# Nanobody edits against the GfsR helix-turn-helix domain

A leucine near the target's C-terminus stands out in this site, with side chains from the nanobody's framework, CDR1 and CDR3 gathered around it. The target is the LuxR-type helix-turn-helix domain of GfsR, a probable transcriptional regulator from Streptomyces halstedii. All structures here are predicted, and effects on binding are inferred from those models, not measured.

Target: DSSPSLALSPQEREIMTRLASGLSVREIAVEMRLAEKTVRNYLSHIYGKLGVRSRSQALLRWLGHP

Starting nanobody: QVQLVESGGGLVQAGGSLRLSCTASGYTSRIIVTAWYRQAPGKERELVAAILTYGITLYADSVKGRFTISRDNTKNTVSLQMDSLKPEDTAVYYCNAKLLNLRDNSIRDFWGQGTQVTVSS

The two are predicted to dock like this:
């Protein structure tokens, strides 16, 4: 089987890059000029795409596909 | 350009320990993740551990509780302490750095040459 597609949108990839840089949801929201609720909604969608339920799992999945 | 040099690999008996080191040089100011990957013969390269900005650490399930990743910013060195080693840990271990390009928000990967770890029973 092919690896799950990490077909993250450009915005979703920007969020993941910031998570990997160590930023909190609040810090991501400030940097991207978004509401915190909007960032949490993006994260929920990213987690669904990656098949995960947490930040740590999301980061592991994202890093596991170099 | 970033160059990564791994050291600390070798042969050890099962149950033993090794400490790998990865020293970065060159343009290191934008490294956001330093990680260790490993690849055994005939297998895909897999993530072992990563250390992110501000010291957040992540581990593959297979090494949790046995391996510890740490960073010394004064030496631009990331280390992997490997305890309770098993034959299944035998692999070439590669250091990886991910650098953020601020102009387009892309990630560049840099890789070391790898260091062999062999765990005998």

Numbering is sequential along each chain and follows no antibody scheme. The leucine is target L63, which binder V33, L47 and K98 touch while binder Y37 hydrogen-bonds to its backbone. Each step edits the template, the best binder so far.

## 1. L52M, T53L and I107A

Binder L52 rests on target L59, T53 hydrogen-bonds to the backbone of target S21, and I107 touches target T17 and W62. The prediction is essentially unchanged, so the template stays. M52 still meets target L59, L53 only grazes target S21, and A107 keeps target W62, suggesting some tolerance at these positions.

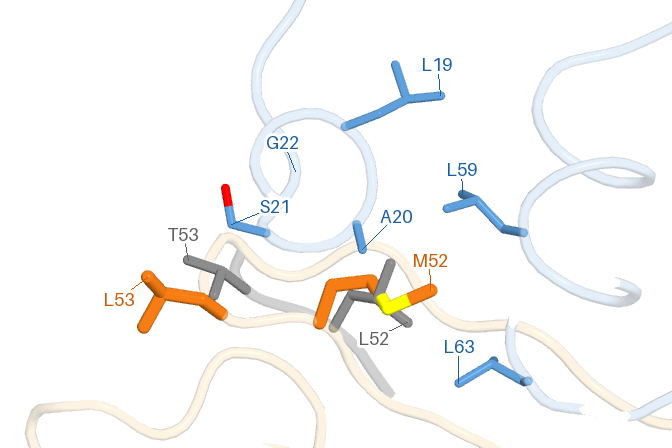
L52M and T53L near target S21 and L59, with old side chains gray, new ones orange and target residues blue. Dashes in these pictures mark polar contacts in a single prediction; only those that persist from model to model count as bonds in the text.

## 2. V33T and I107L

Binder V33 lies against target L63, and I107 against target T17 and W62. The variant comes out level and is not kept. T33, similar in shape to valine, retains target L63 and hydrogen-bonds to the backbone of target A20, without evident benefit. L107 keeps only target T17.

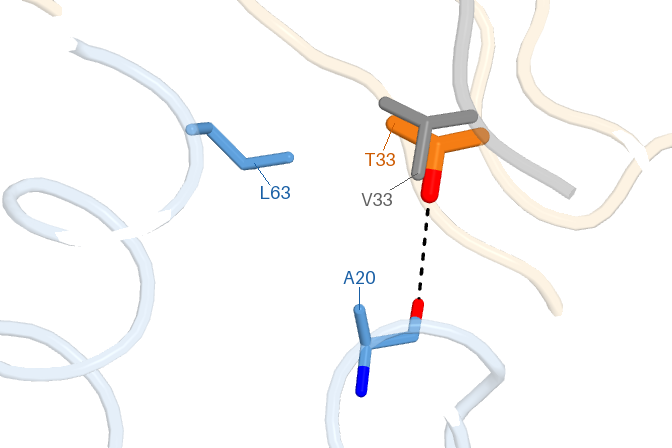
V33T beside target A20 and L63.

## 3. Y54W and L58F

In CDR2, Y54 sits on target G22, while L58 covers target S56, L59 and L60. Predicted binding is about the same, and the template stays. The complex cannot be placed reliably, so the fit of the larger side chains remains uncertain.

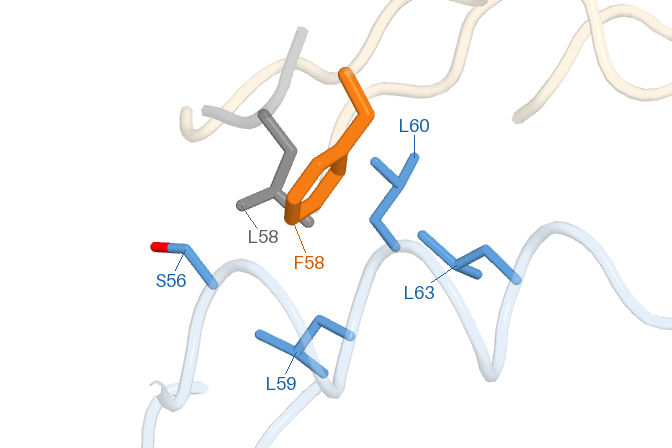
L58F near target S56, L59 and L60.

## 4. L52A and Y59R

Binder L52 contacts target L59, and binder Y59 brushes target L60. The pair is predicted to impair binding and is dropped. No dependable pose emerges. Alanine may leave a gap that methionine filled, but the arginine could also be responsible.

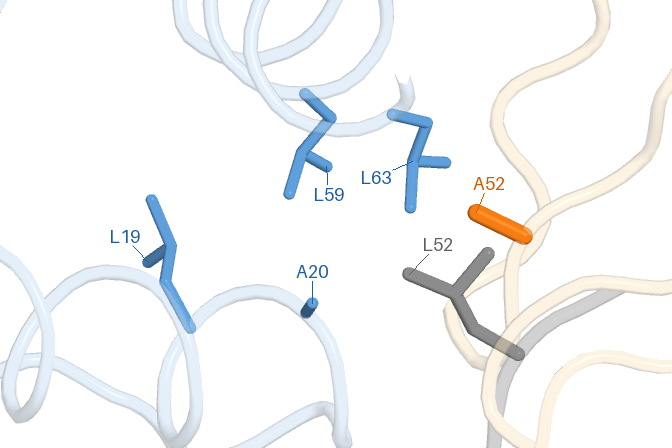
L52A near target A20 and L59.

## 5. V33M and L52R

These edits replace side chains touching target L63 and L59, respectively. The variant comes out behind in the prediction. Its pose is unresolved, although crowding by methionine or a charge against nonpolar surface would be plausible costs.

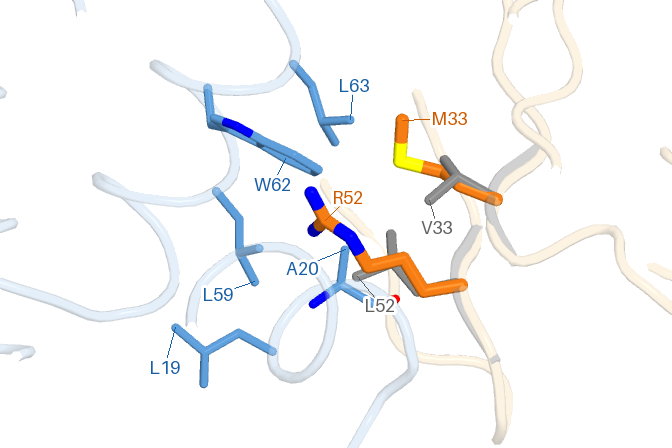
L52R and V33M, laid onto the earlier design's pose, near target L59, W62 and L63.

## 6. I32A and L102R

Binder I32 touches target S21, while L102 in CDR3 has no stable partner. Together the edits are computed to be favorable, and both enter the template. A32 still meets target S21. R102 forms a salt bridge with target E31 and lies along target R18, accepting a nearby like charge while making a backbone hydrogen bond. Binder L100 also gains target A20 and S21. The new anchor probably helps, though the two edits are not separated.

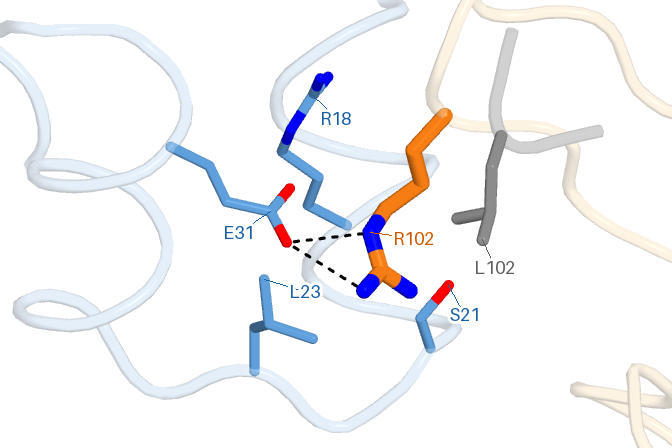
L102R near target R18 and E31, with the old binder laid onto the new pose.

## 7. V33Y, Y54D and L100Y

Binder V33 touches target L63, Y54 touches target G22, and L100 spans target T17, A20 and S21. This combination falls far behind in the prediction. Without a trustworthy pose, added bulk cannot be distinguished from the exchange of a ring for an acid as the cause.

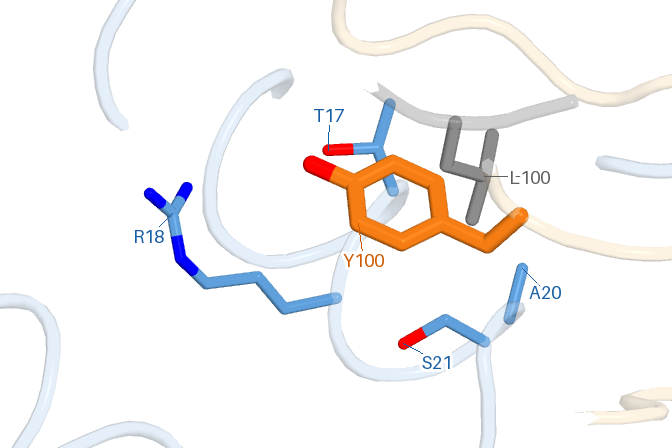
L100Y near target T17, A20 and S21.

## 8. Y59F and I107M

Binder Y59 skims target L60, and I107 now touches target W62. The computed effect is neutral, leaving the template unchanged. F59 keeps its glancing contact and M107 has no lasting one, so neither the hydroxyl nor the isoleucine contact appears essential.

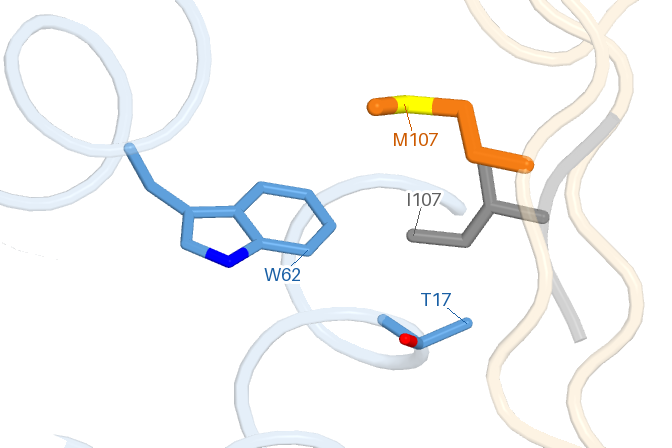
I107M near target T17 and W62.

## 9. K98L and N105Y

Binder K98 lies against target L63, and N105 hydrogen-bonds to target E14 and R18. The edits are predicted to impair binding severely. Tyrosine may fit poorly where asparagine did, but no reliable structure is available to assign the loss.

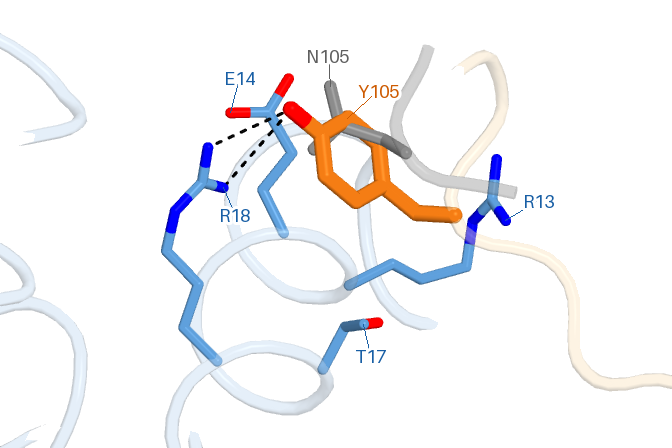
N105Y near target E14, T17 and R18.

## 10. L58F and N105Y

The same asparagine is replaced, this time along with L58, which covers target S56, L59 and L60. The result is computed to be unfavorable. The pose shifts: F58 keeps only target L60, Y105 meets target R13 and T17, and binder Y37 and L47 lose their contacts with target L63. The rings may be too bulky for the original arrangement.

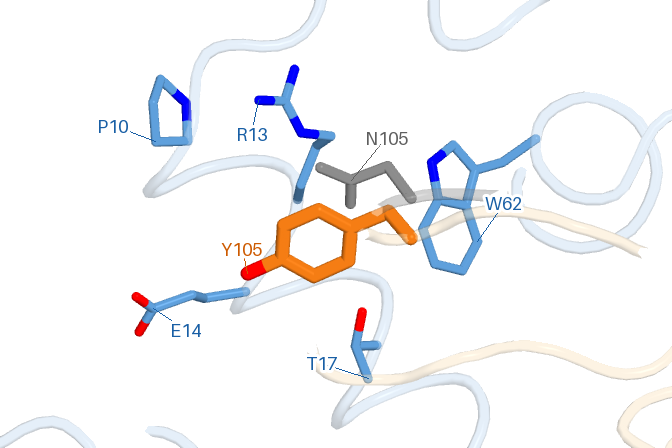
N105Y near target R13, E14 and T17, with the old binder laid onto the new pose.

## 11. T53H and R102D

Binder T53 bonds to the backbone of target S21, and R102 pairs with target E31. The variant comes out behind in the prediction. In a shifted pose, H53 rests on target S21, D102 makes no steady contact, and binder R30 takes over the salt bridge. An acid is probably a poor neighbor for target E31, though the histidine may contribute.

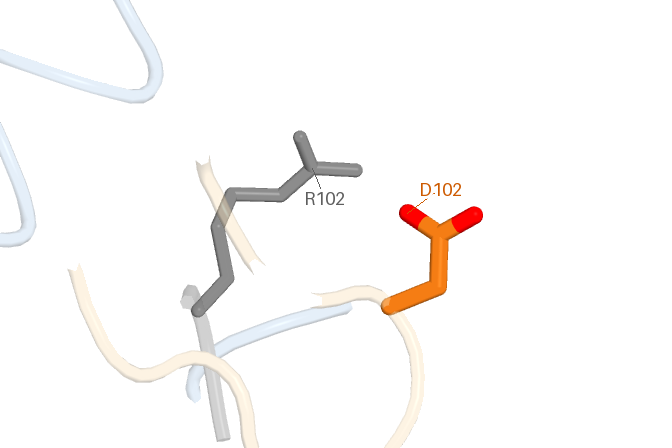
R102D, with the old binder laid onto the new pose and no target residue close enough to draw.

## 12. A50R, Y54E and I107Q

Binder A50 lies at the edge of target L63, Y54 on target G22, and I107 on target W62. Predicted binding is greatly impaired. The pose is uncertain, but all three edits put charged or polar groups against largely nonpolar surface, a likely cost.

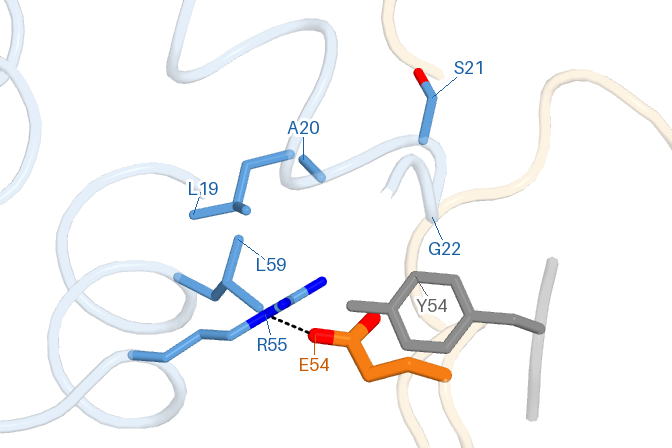
Y54E near target S21, G22 and R55.

## 13. I56E, N105I and I107L

Binder I56 has no regular contact, N105 bonds to target E14 and R18, and I107 touches target W62. The set is predicted to improve binding, and all three edits are carried forward. E56 forms a salt bridge with target R55, I105 lies across target E14, T17 and R18, and L107 meets target T17. Charged side chains have nonpolar stems, which may explain how isoleucine can replace a hydrogen-bonding residue here.

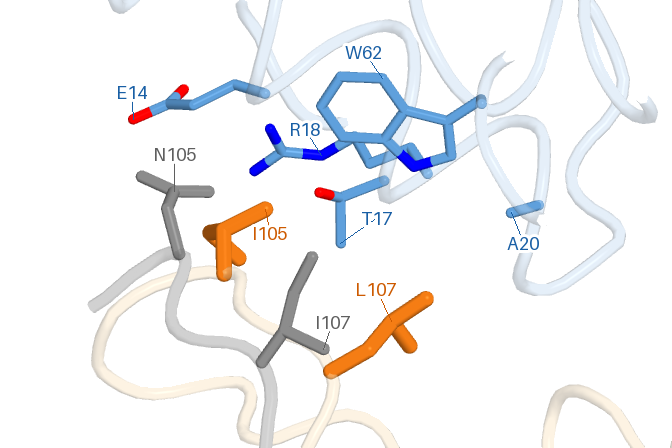
N105I and I107L near target E14, T17, R18 and W62.

## 14. R102Y, I105N and L107I

Binder R102 pairs with target E31, I105 covers target E14, T17 and R18, and L107 touches target T17. The edits are computed to be unfavorable. Y102 rests on target T17 and R18 without a salt bridge, N105 touches only target E14, and I107 returns to target W62. Either the lost charge pair or the reduced packing could explain the decline.

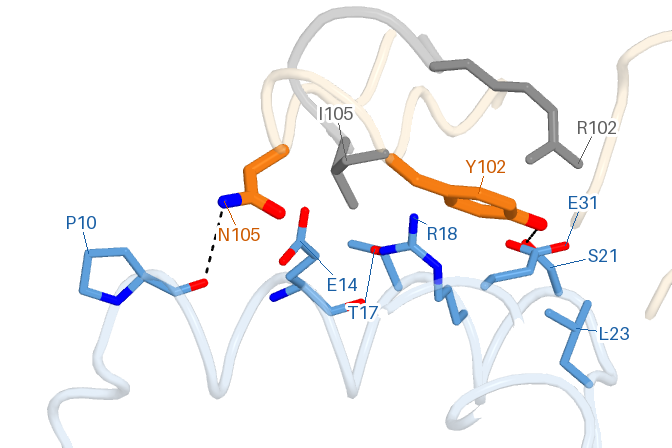
I105N and R102Y near target E14, R18 and E31, with the old binder laid onto the new pose.

## 15. V33F and E56N

Binder V33 touches target L63, and E56 pairs with target R55. The variant comes out far behind in the prediction. F33 contacts target A20 and L63, N56 has no partner, and binder L58 loses target L60. Every variant that enlarges position 33 has fared worse, which suggests crowding, although the salt bridge is also gone.

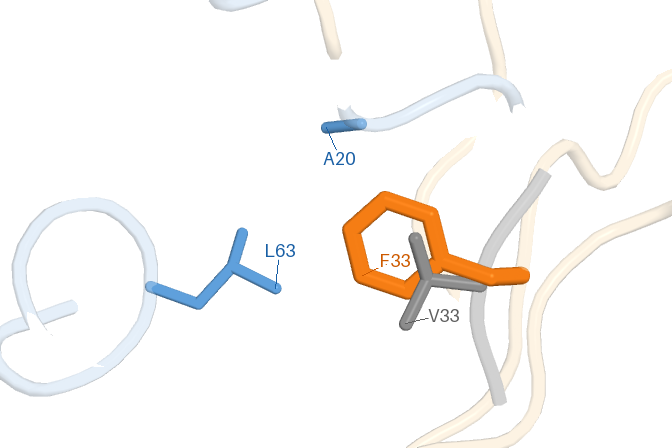
V33F beside target A20 and L63.

## 16. E56A and L100Y

Binder E56 pairs with target R55, while L100 now only grazes target T17 and S21. The prediction hardly moves, and the template stays. A56 loses the bridge, and Y100 settles onto target T17 and S21. Either these effects cancel or both are small, which points more toward position 33 in steps 7 and 15.

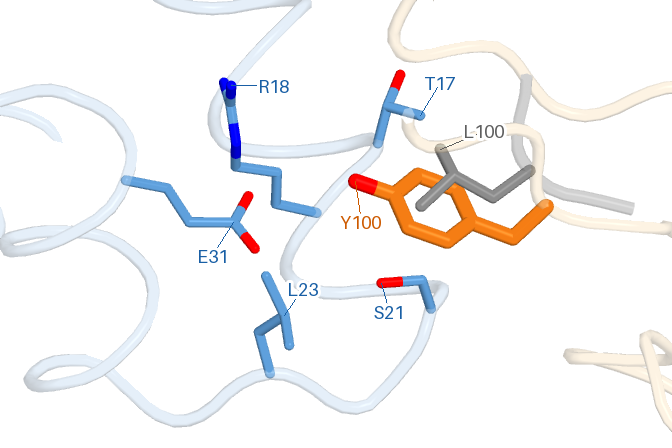
L100Y near target T17, R18 and S21.

## 17. Y59Q, R102L and I105D

Binder Y59 brushes target L60, R102 pairs with target E31, and I105 spans target E14, T17 and R18. The combination is computed to be strongly unfavorable. Q59 remains peripheral and L102 has no stable contact. D105 forms a salt bridge with target R18 but sits close to the like-charged target E14. That repulsion and the lost arginine probably outweigh the new bridge.

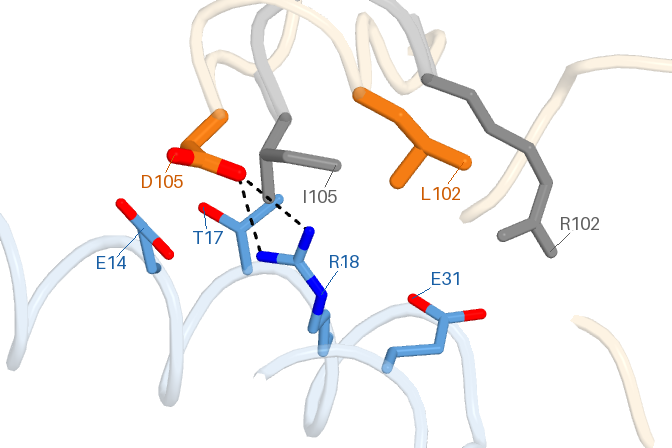
I105D and R102L near target E14, R18 and E31.

## 18. T53R and S106T

Binder T53 bonds to the backbone of target S21, and S106 lightly touches target T17. The pair comes out ahead in the prediction and is kept. R53 and T106 only skim those same residues, so their own contacts do not explain the gain. Elsewhere, binder V33 and L52 gain target A20 and binder W111 gains target P66, perhaps reflecting a closer fit.

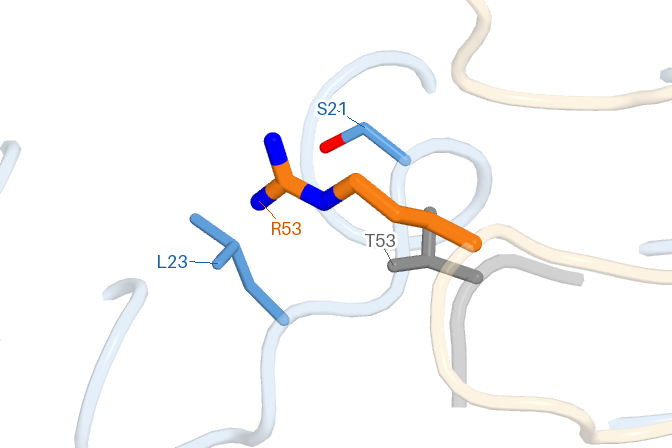
T53R near target S21 and L23.

## The best design

The step 18 variant is the best overall, with a confidently modelled interface and predicted binding far better than the start. It carries I32A, T53R, I56E, L102R, N105I, S106T and I107L.

Final nanobody: QVQLVESGGGLVQAGGSLRLSCTASGYTSRIAVTAWYRQAPGKERELVAAILRYGETLYADSVKGRFTISRDNTKNTVSLQMDSLKPEDTAVYYCNAKLLNRRDITLRDFWGQGTQVTVSS

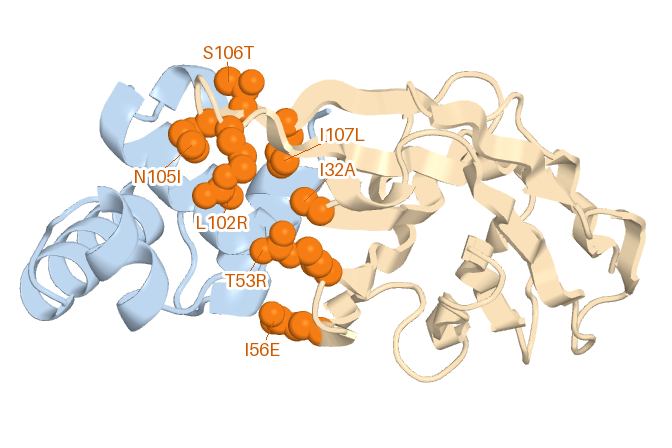
The whole final complex, with the target pale blue, the binder pale orange and side chains that differ from the start as orange spheres.

## What the target wants from a binder

The predictions favor a snug, mostly nonpolar surface around target A20, L59, L60 and L63. Binder L47, L58 and the stem of K98 cover these leucines, Y37 bonds to the backbone of target L63, and Y37 and W111 meet target P66. Target A20 suits a small, branched residue at binder position 33 and a leucine-sized one at 52. Binder A32 and the ring of Y54 cover target S21 and G22.

In CDR3, the models favor aliphatic I105 across target E14, T17 and R18, with L107 alongside. Charges fit best at the rim. Every variant that removes binder R102 falls behind, although its bridge to target E31 is not among the final model's main contacts. Binder E56 complements target R55 but may be dispensable.

The predictions discourage bulk at binder position 33, charge at 50 or 52, acids at 54, 102 or 105, and tyrosine at 105. Because all edits come in groups, these preferences are inferences from combinations.